Biochemist: The target is a phosphopantetheine-binding protein from Micromonospora: MGPGPAQQQPVFTGPTAYRAPGTRRQETLCLLFAEALGVDRVGLDDSFFDLGGQSLNGVRLISLITKELGRELSIDELFDYPTVAELDEYLRD

The starting antibody Fv, numbered sequentially along each chain, is: VH: QVQLVESGGGLVQPGGSLRLSCAASGFTVSSYRMSWVRQAPGKGLEWVSAISSKSGNIYYADSVKGRFTISRDNSKNTLYLQMNSLRAEDTAVYYCARLDFLFESLWAMDVWGQGTLVTVSS VL: QSALTQPASVSGSPGQSITISCTGTSSDVRYLNYISWYQQHPGKAPKLMIYGVSNRASGVSNRFSGSKSGNTASLTISGLQAGDEADYYCSSIDTKNKSIVFGTGTKVEIK

The two are predicted to dock like this:
Amino acid sequence: MGPGPAQQQPVFTGPTAYRAPGTRRQETLCLLFAEALGVDRVGLDDSFFDLGGQSLNGVRLISLITKELGRELSIDELFDYPTVAELDEYLRD
Amino acid sequence: QVQLVESGGGLVQPGGSLRLSCAASGFTVSSYRMSWVRQAPGKGLEWVSAISSKSGNIYYADSVKGRFTISRDNSKNTLYLQMNSLRAEDTAVYYCARLDFLFESLWAMDVWGQGTLVTVSS
Amino acid sequence: QSALTQPASVSGSPGQSITISCTGTSSDVRYLNYISWYQQHPGKAPKLMIYGVSNRASGVSNRFSGSKSGNTASLTISGLQAGDEADYYCSSIDTKNKSIVFGTGTKVEIK
């Protein structure tokens, strides 16, 4: 298969506008994302992978979520729900 | 030991349908993100569809949205691709592949089947 | 979305080193953090060679190495052998669309 049609890649992932957590669990998740990524602050709509997430810090994040929230996630689920907002909604079940 | 075997390919007319199967052995299909990848004769690889492991989220390439449906049957350890409204450009060898989620091999397609040929021709 | 562009062919003599490039159409180098490389001999399924830019898949010779610089990932084959004649594809994930992107493919020829 040849190259796809000409198309625009997203500009280098400049930050999504910051959106502060609105619940206790969202606050916790934002802090855990920031810890795993080694960054100062993570908002609700910031993608883990856009902020430098990879396998090692993804496993770190999953470990932190298990420890702090008692929920066991796979890296595959983190890929499906890579923002705090998405992950928080998934975890409501 | 670990193996994927595709079946269900064949000759079909434009507008027709086929269902491809991918039988897995040596691992549990629902524990991995699974994907279909196709390759038209003499051309490169083109990703078609994926189904995530636990959440069961489903993703398609734009070229097949609305026409193809990926699914799995965990009791049979089998992945499927239902292909409807087939077109000549869907002619390809269709591979199923497993994406690995071990720490070192994240997102890599580490197991491939040998493929099944779909030919869409009048 | 963007394609990953590879040269159509690269050739070398037995025992030499060659490098295959894989360039995104975007300056977002984080797509390149997930680069995998696949080898495909005629009539066969692709085989994973390199994942995560530079990690060799199980059983793959240390003659195969991967790297990236800027918006380009590279596969280097040292000590080129007849068995290395094949098509090579890079691949990355598109984390926004949750899809997989393959490069355009490179035929490696031994002269």
């Amino acid at each position: 298969m040849g190259p796809g049609p000409a198309q625009q890649q997203p500009v280098f992932t400049g930050p999504t506008a910051y959106r502060a957590p609105g619940t206790r669990r969202q606050e916790t998740l934002c802090l855990l994302f920031a810890e795993a990524l080694g960054v100062d602050r993570v908002g609700l709509d910031d993608s883990f992978f856009d902020l430098g997430g990879q396998s090692l810090n993804g496993v770190r994040l999953i470990s932190l979520i298990t420890k702090e929230l008692g929920r066991e996630l796979s890296i595959d689920e983190l890929f499906d729900y890579p923002t705090v907002a998405e992950l928080d909604e998934y975890l409501r079940d | 030991q670990v193996q994927l075997v595709e079946s269900g390919g064949g000759l079909v007319q434009p507008g027709g349908s086929l269902r491809l199967s991918c039988a897995a052995s040596g691992f549990t299909v629902s524990s991995y993100r699974m994907s279909w990848v196709r390759q038209a004769p003499g051309k490169g690889l083109e990703w078609v569809s994926a189904i995530s492991s636990k959440s069961g989220n489903i993703y398609y390439a734009d070229s097949v949205k609305g026409r193809f449906t990926i699914s799995r049957d965990n009791s049979k350890n089998t992945l499927y691709l239902q292909m409807n409204s087939l077109r000549a450009e869907d002619t390809a060898v269709y591979y199923c592949a497993r994406l690995d989620f071990l720490f070192e091999s994240l997102w890599a397609m580490d197991v491939w089947g040998q493929g099944t040929l779909v030919t869409v021709s009048s | 979305q963007s394609a990953l562009t590879q040269p159509a062919s690269v050739s070398g003599s037995p025992g030499q080193s060659i490098t295959i490039s894989c360039t995104g159409t975007s300056s977002d180098v984080r797509y390149l953090n997930y680069i995998s490389w696949y080898q495909q001999h005629p009539g066969k399924a692709p085989k994973l060679m390199i994942y995560g830019v530079s990690n060799r898949a199980s059983g793959v010779s240390n003659r195969f190495s991967g790297s990236k610089s800027g918006n380009t990932a590279s596969l280097t084959i040292s000590g080129l052998q007849a068995g290395d004649e094949a098509d090579y594809y890079c691949s990355s994930i598109d984390t926004k669309n949750k899809s997989i992107v393959f490069g355009t493919g490179t035929k490696v020829e031994i002269k």

Structural biologist: Every structure and binding outcome here is computed, not measured.

Biochemist: Is VL S26->A worth synthesizing for tighter binding?

Structural biologist: Probably not; predicted binding looks unchanged. The pose moves, but neither serine nor alanine at this CDR-L1 position keeps contact with the target.

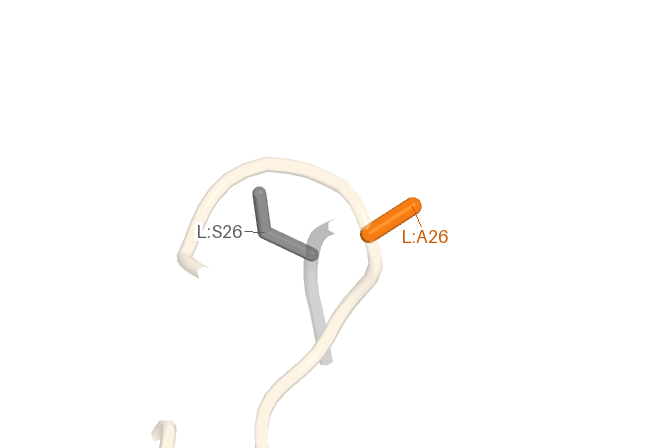
VL S26->A, with no target residue nearby; close-ups show old side chains in gray, new ones in orange and target residues in blue. The close-ups each come from a single predicted structure, whose polar contacts are dashed; the text follows the consensus of the predictions, so the two can differ.

Biochemist: What is the expected effect of VH R33->Y/VL I93->L?

Structural biologist: It is expected to diminish binding greatly. VH R33, in CDR-H1, forms salt bridges with target D76 and D80, hydrogen-bonds to the D76 backbone and lies against F79. VL I93, in CDR-L3, also touches F79. The variant cannot be placed reliably; I suspect the lost charge, but this trial cannot separate the substitutions.

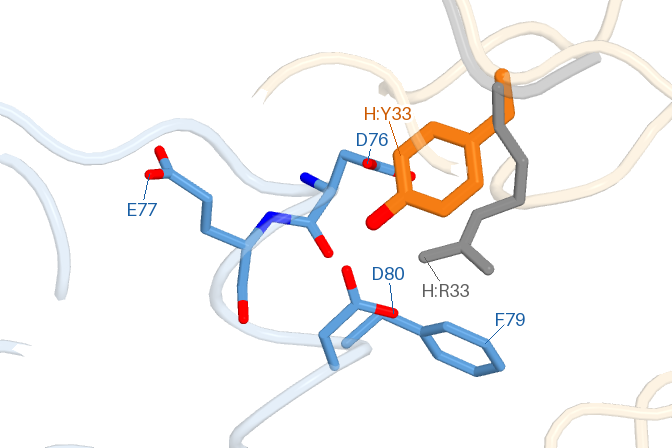
VH R33->Y laid onto the earlier pose, with target D76, E77, F79 and D80.

Biochemist: Does VL Y31->G bind more tightly than the baseline?

Structural biologist: No, predicted binding is essentially unchanged. This CDR-L1 tyrosine only grazes target P10, so glycine gives up little. As the pose adjusts, VL Y34 meets target Q54 and VL I93 leaves target F79.

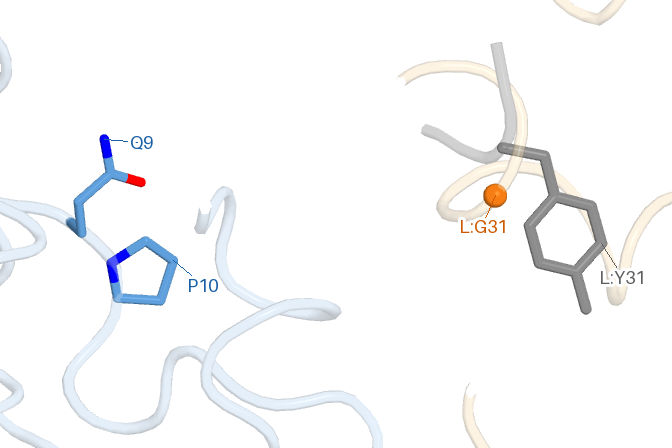
VL Y31->G beside target Q9 and P10.

Biochemist: How should VL S26->L rank against the baseline?

Structural biologist: About level, in the prediction. The pose shifts, but even the longer leucine finds no lasting contact, so this position seems to lie outside the interface.

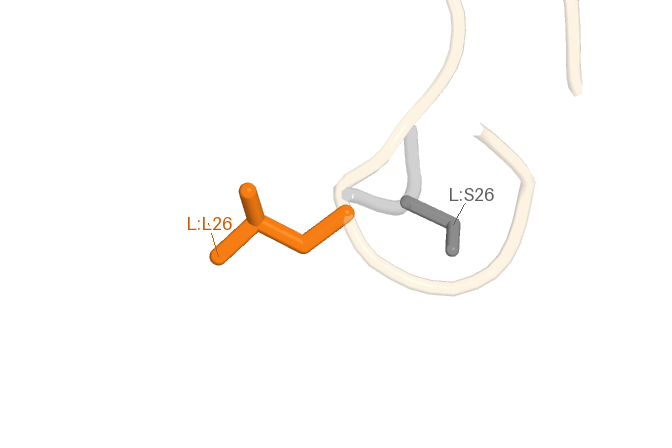
VL S26->L, with no target residue close enough to draw.

Biochemist: Would VH F101->Y/VL Y31->R be worth making?

Structural biologist: Probably not; modelled binding stays about the same. In CDR-H3, tyrosine rests against target D76 as phenylalanine does. VL R31 brushes target D50 instead of P10 in a shifted pose, but forms no salt bridge. The starting design remains the baseline.

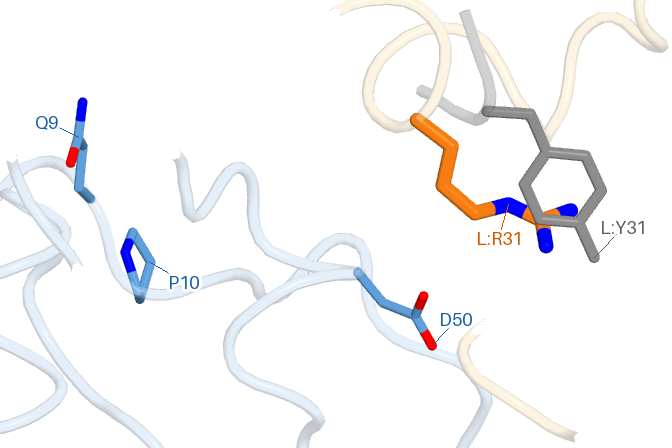
VL Y31->R with target Q9, P10 and D50.

Biochemist: What should I expect from VH W107->F?

Structural biologist: It is expected to enhance binding, and becomes the baseline. The CDR-H3 tryptophan touches target F49 and F79, while phenylalanine keeps only F79. The contacts alone don't explain the gain; perhaps the smaller ring lets the loop settle better as the pose shifts.

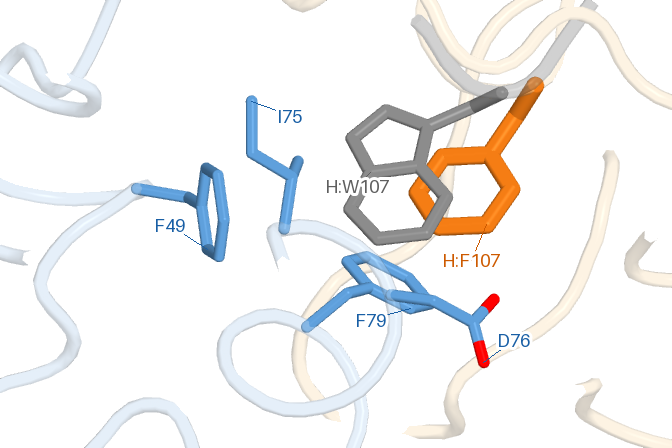
VH W107->F with target F49, I75, D76 and F79.

Biochemist: Does VH F103->G/E104->D bind more tightly than that baseline?

Structural biologist: Yes, it is predicted to, and both substitutions carry forward. Before, VH F103 leans on target S55 and VH E104 grazes it. Now VH G103 makes a backbone-to-backbone hydrogen bond with target L56, and the backbones of VH L102 and S105 bond to target S55. VH D104 only skims target Q54 and L56, and VH L106 leaves target I75. Glycine's flexibility may let CDR-H3 approach the target backbone, though neither substitution can be credited alone.

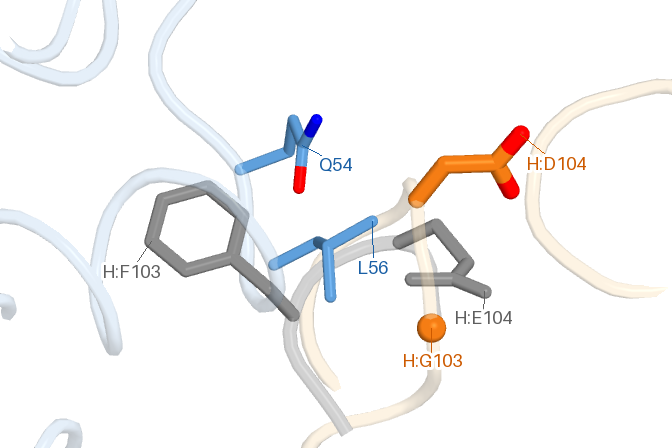
VH F103->G/E104->D with target Q54 and L56, the old binder laid onto the new pose.

Biochemist: Where does VH R33->Y rank on its own?

Structural biologist: Far below the baseline in predicted binding. Tyrosine still lies against target D76 and F79 and hydrogen-bonds to D80, but the salt bridges and the bond to the D76 backbone disappear. A neutral ring apparently cannot replace a positive charge between these aspartates.

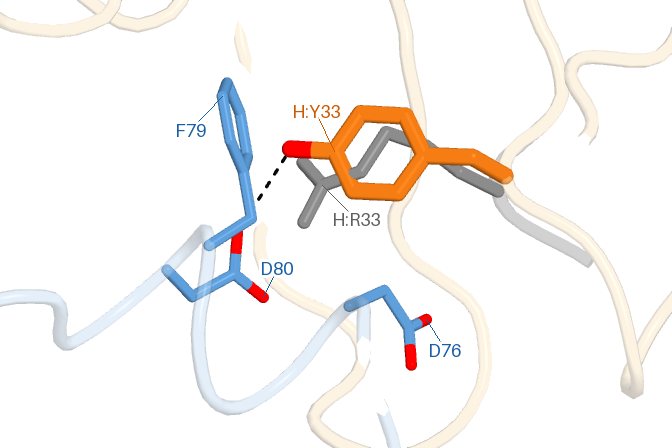
VH R33->Y with target D76, F79 and D80.

Biochemist: Is VH R33->G worth synthesizing?

Structural biologist: No, it is predicted to bind far worse, and no dependable pose emerges. Glycine removes both the charge and the packing against target D76 and F79. With a large and a tiny replacement both faring badly, arginine's chemistry seems to be what counts.

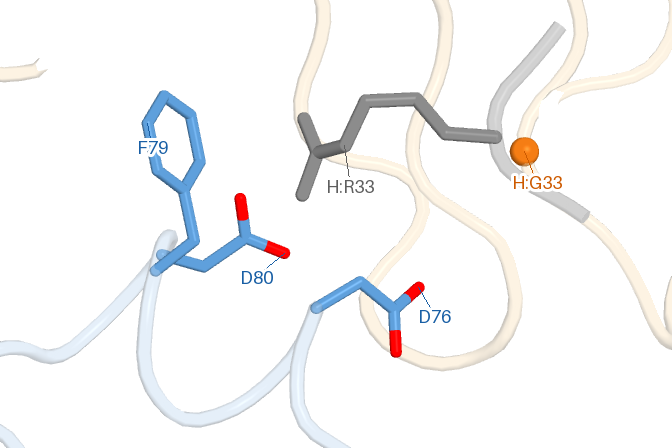
VH R33->G with target D76, F79 and D80.

Biochemist: What effect is expected of VL K98->M?

Structural biologist: A large loss of binding is expected. This CDR-L3 lysine lies against target F79 and D80; methionine keeps F79 but trades D80 for P82. The pose shifts and CDR-H3 loses much of its backbone bonding, although VH G103 picks up target S55. Lysine's charge may suit the acidic surroundings even without a salt bridge.

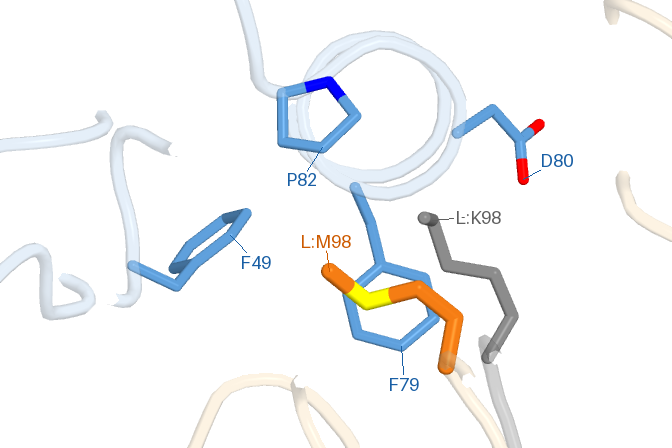
VL K98->M with target F49, F79, D80 and P82.

Biochemist: Does VH S52->N tighten binding?

Structural biologist: No, predicted binding is far weaker. In CDR-H2, asparagine keeps serine's hydrogen bond to target D80 and also presses on D76. New hydrogen bonds appear elsewhere, but VH R33 loses its hold on target D76, salt bridge included. The larger side chain probably crowds the arginine's site.

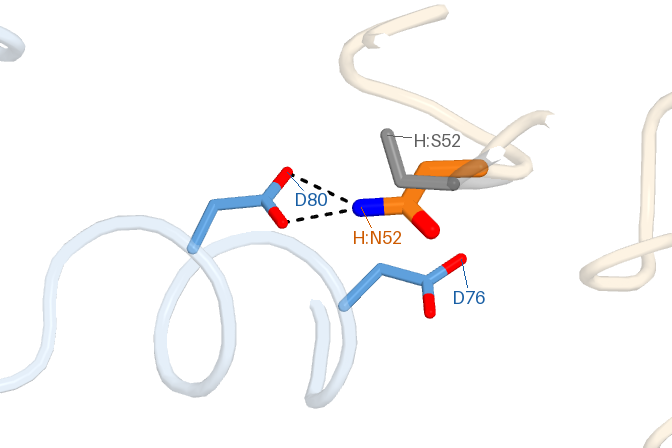
VH S52->N with target D76 and D80.

Biochemist: How does VH D104->E/S105->L rank?

Structural biologist: Below the baseline, by prediction. VH S105 hydrogen-bonds through its backbone to target S55, which both new residues merely graze. VH L102 and G103 lose their backbone bonds too, and VH L106 leaves target F49. The larger side chains may reshape the loop, but I cannot say which matters more.

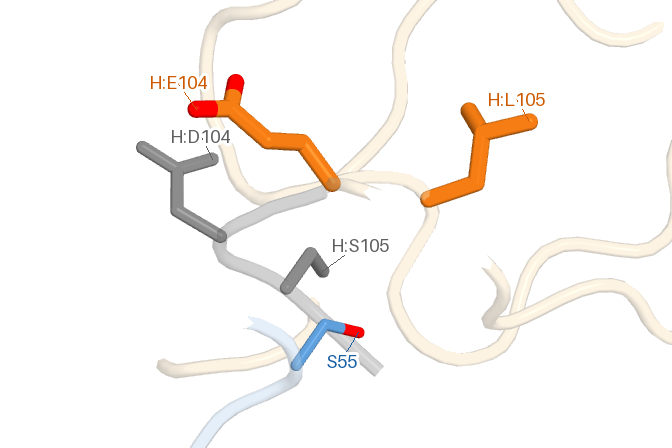
VH D104->E/S105->L with target S55, the old binder laid onto the new pose.

Biochemist: Is VH S52->R/N57->Y worth making?

Structural biologist: No, its computed binding is far worse. VH R52 gains a salt bridge to target D80 and a hydrogen bond to Y90, but VH Y57 gives up asparagine's contacts with target D80 and Y81. In the shifted pose, VH S55 also loses target D80, and VH K54 leaves target E77. The new charge pair and some added packing seem not to repay the disrupted CDR-H2 network.

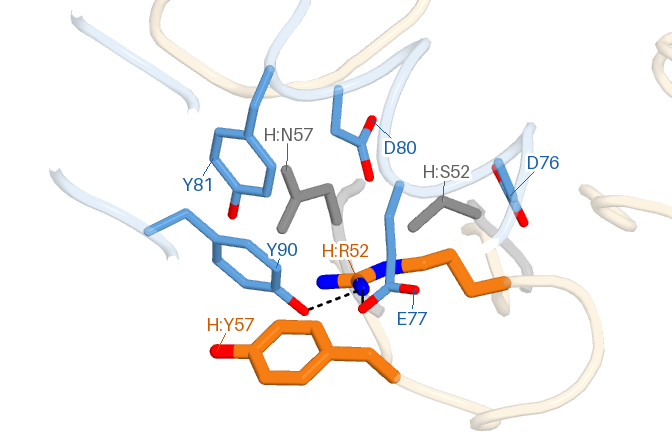
VH S52->R/N57->Y with target D76, E77, D80, Y81 and Y90.

Biochemist: What is the expected effect of VH F101->M?

Structural biologist: It is expected to diminish binding. Methionine touches target I75, D76 and F79, just as phenylalanine now does. However, the pose moves, and although VH F107 reaches target F49, backbone bonds from CDR-H3 to target S55 and L56 break. A rigid ring may brace the loop, which fits tyrosine being tolerated in the earlier pair.

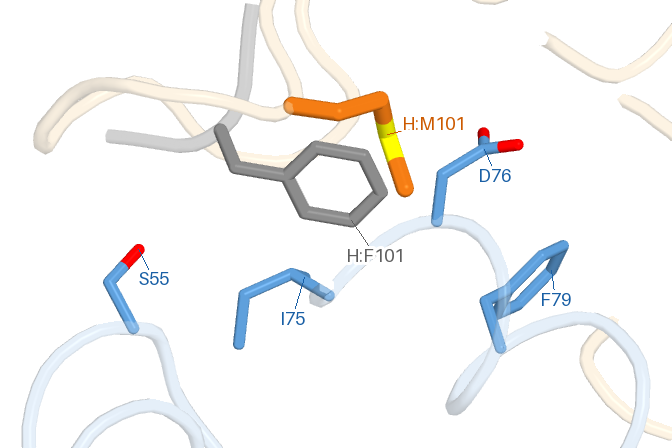
VH F101->M with target S55, I75, D76 and F79.

Biochemist: Does VH D104->L/VL K98->Y bind more tightly than the baseline?

Structural biologist: No, modelled binding is far weaker. VH L104 settles against target S55, while VL Y98 keeps target F79 but loses D80. VH L106 gains packing, yet VH F101 leaves target F79, and VH L102 and G103 lose their backbone bonds. This resembles the methionine result at VL 98, though either substitution could contribute.

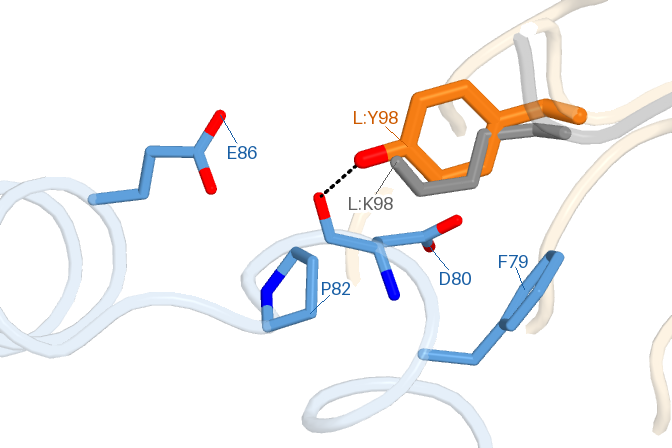
VL K98->Y with target F79, D80, P82 and E86.

Biochemist: How should VH G103->S be ranked?

Structural biologist: Below the baseline in predicted binding. Serine loses glycine's backbone bond to target L56 and finds no stable replacement, while VH L106 slips off target F79. Even a small side chain seems to hinder this loop conformation.

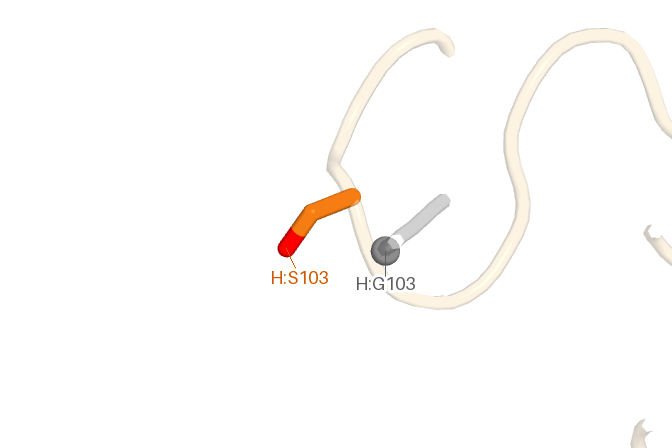
VH G103->S, the old binder laid onto the new pose, with no target residue close enough to draw.

Biochemist: Which design is best overall?

Structural biologist: The one carrying VH F103->G/E104->D/W107->F, with a confidently modelled interface and far better predicted binding than the start. Its sequence is: VH: QVQLVESGGGLVQPGGSLRLSCAASGFTVSSYRMSWVRQAPGKGLEWVSAISSKSGNIYYADSVKGRFTISRDNSKNTLYLQMNSLRAEDTAVYYCARLDFLGDSLFAMDVWGQGTLVTVSS VL: QSALTQPASVSGSPGQSITISCTGTSSDVRYLNYISWYQQHPGKAPKLMIYGVSNRASGVSNRFSGSKSGNTASLTISGLQAGDEADYYCSSIDTKNKSIVFGTGTKVEIK

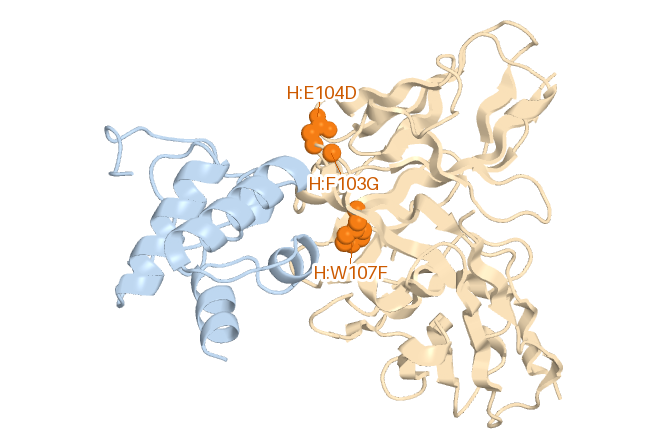
The final complex, with the target pale blue, the binder pale orange and the changed side chains as orange spheres.

Biochemist: What does this target want from a binder?

Structural biologist: The predictions favor arginine at VH 33, pairing with target D76 and D80, supported by small polar CDR-H2 residues, notably VH S52. Around target F79 they favor an aromatic ring at VH 101, phenylalanine over tryptophan at VH 107, and lysine at VL 98, which also reaches target D80. Along target S55 and L56 they favor backbone hydrogen bonds from a CDR-H3 with glycine at VH 103, accompanied by VH D104 and S105.

They disfavor removing the charge at VH 33 or VL 98, enlarging VH 52, or adding bulk at VH 103 to 105, even when new contacts appear. The substitutions tried at VL 26 and 31 make little predicted difference.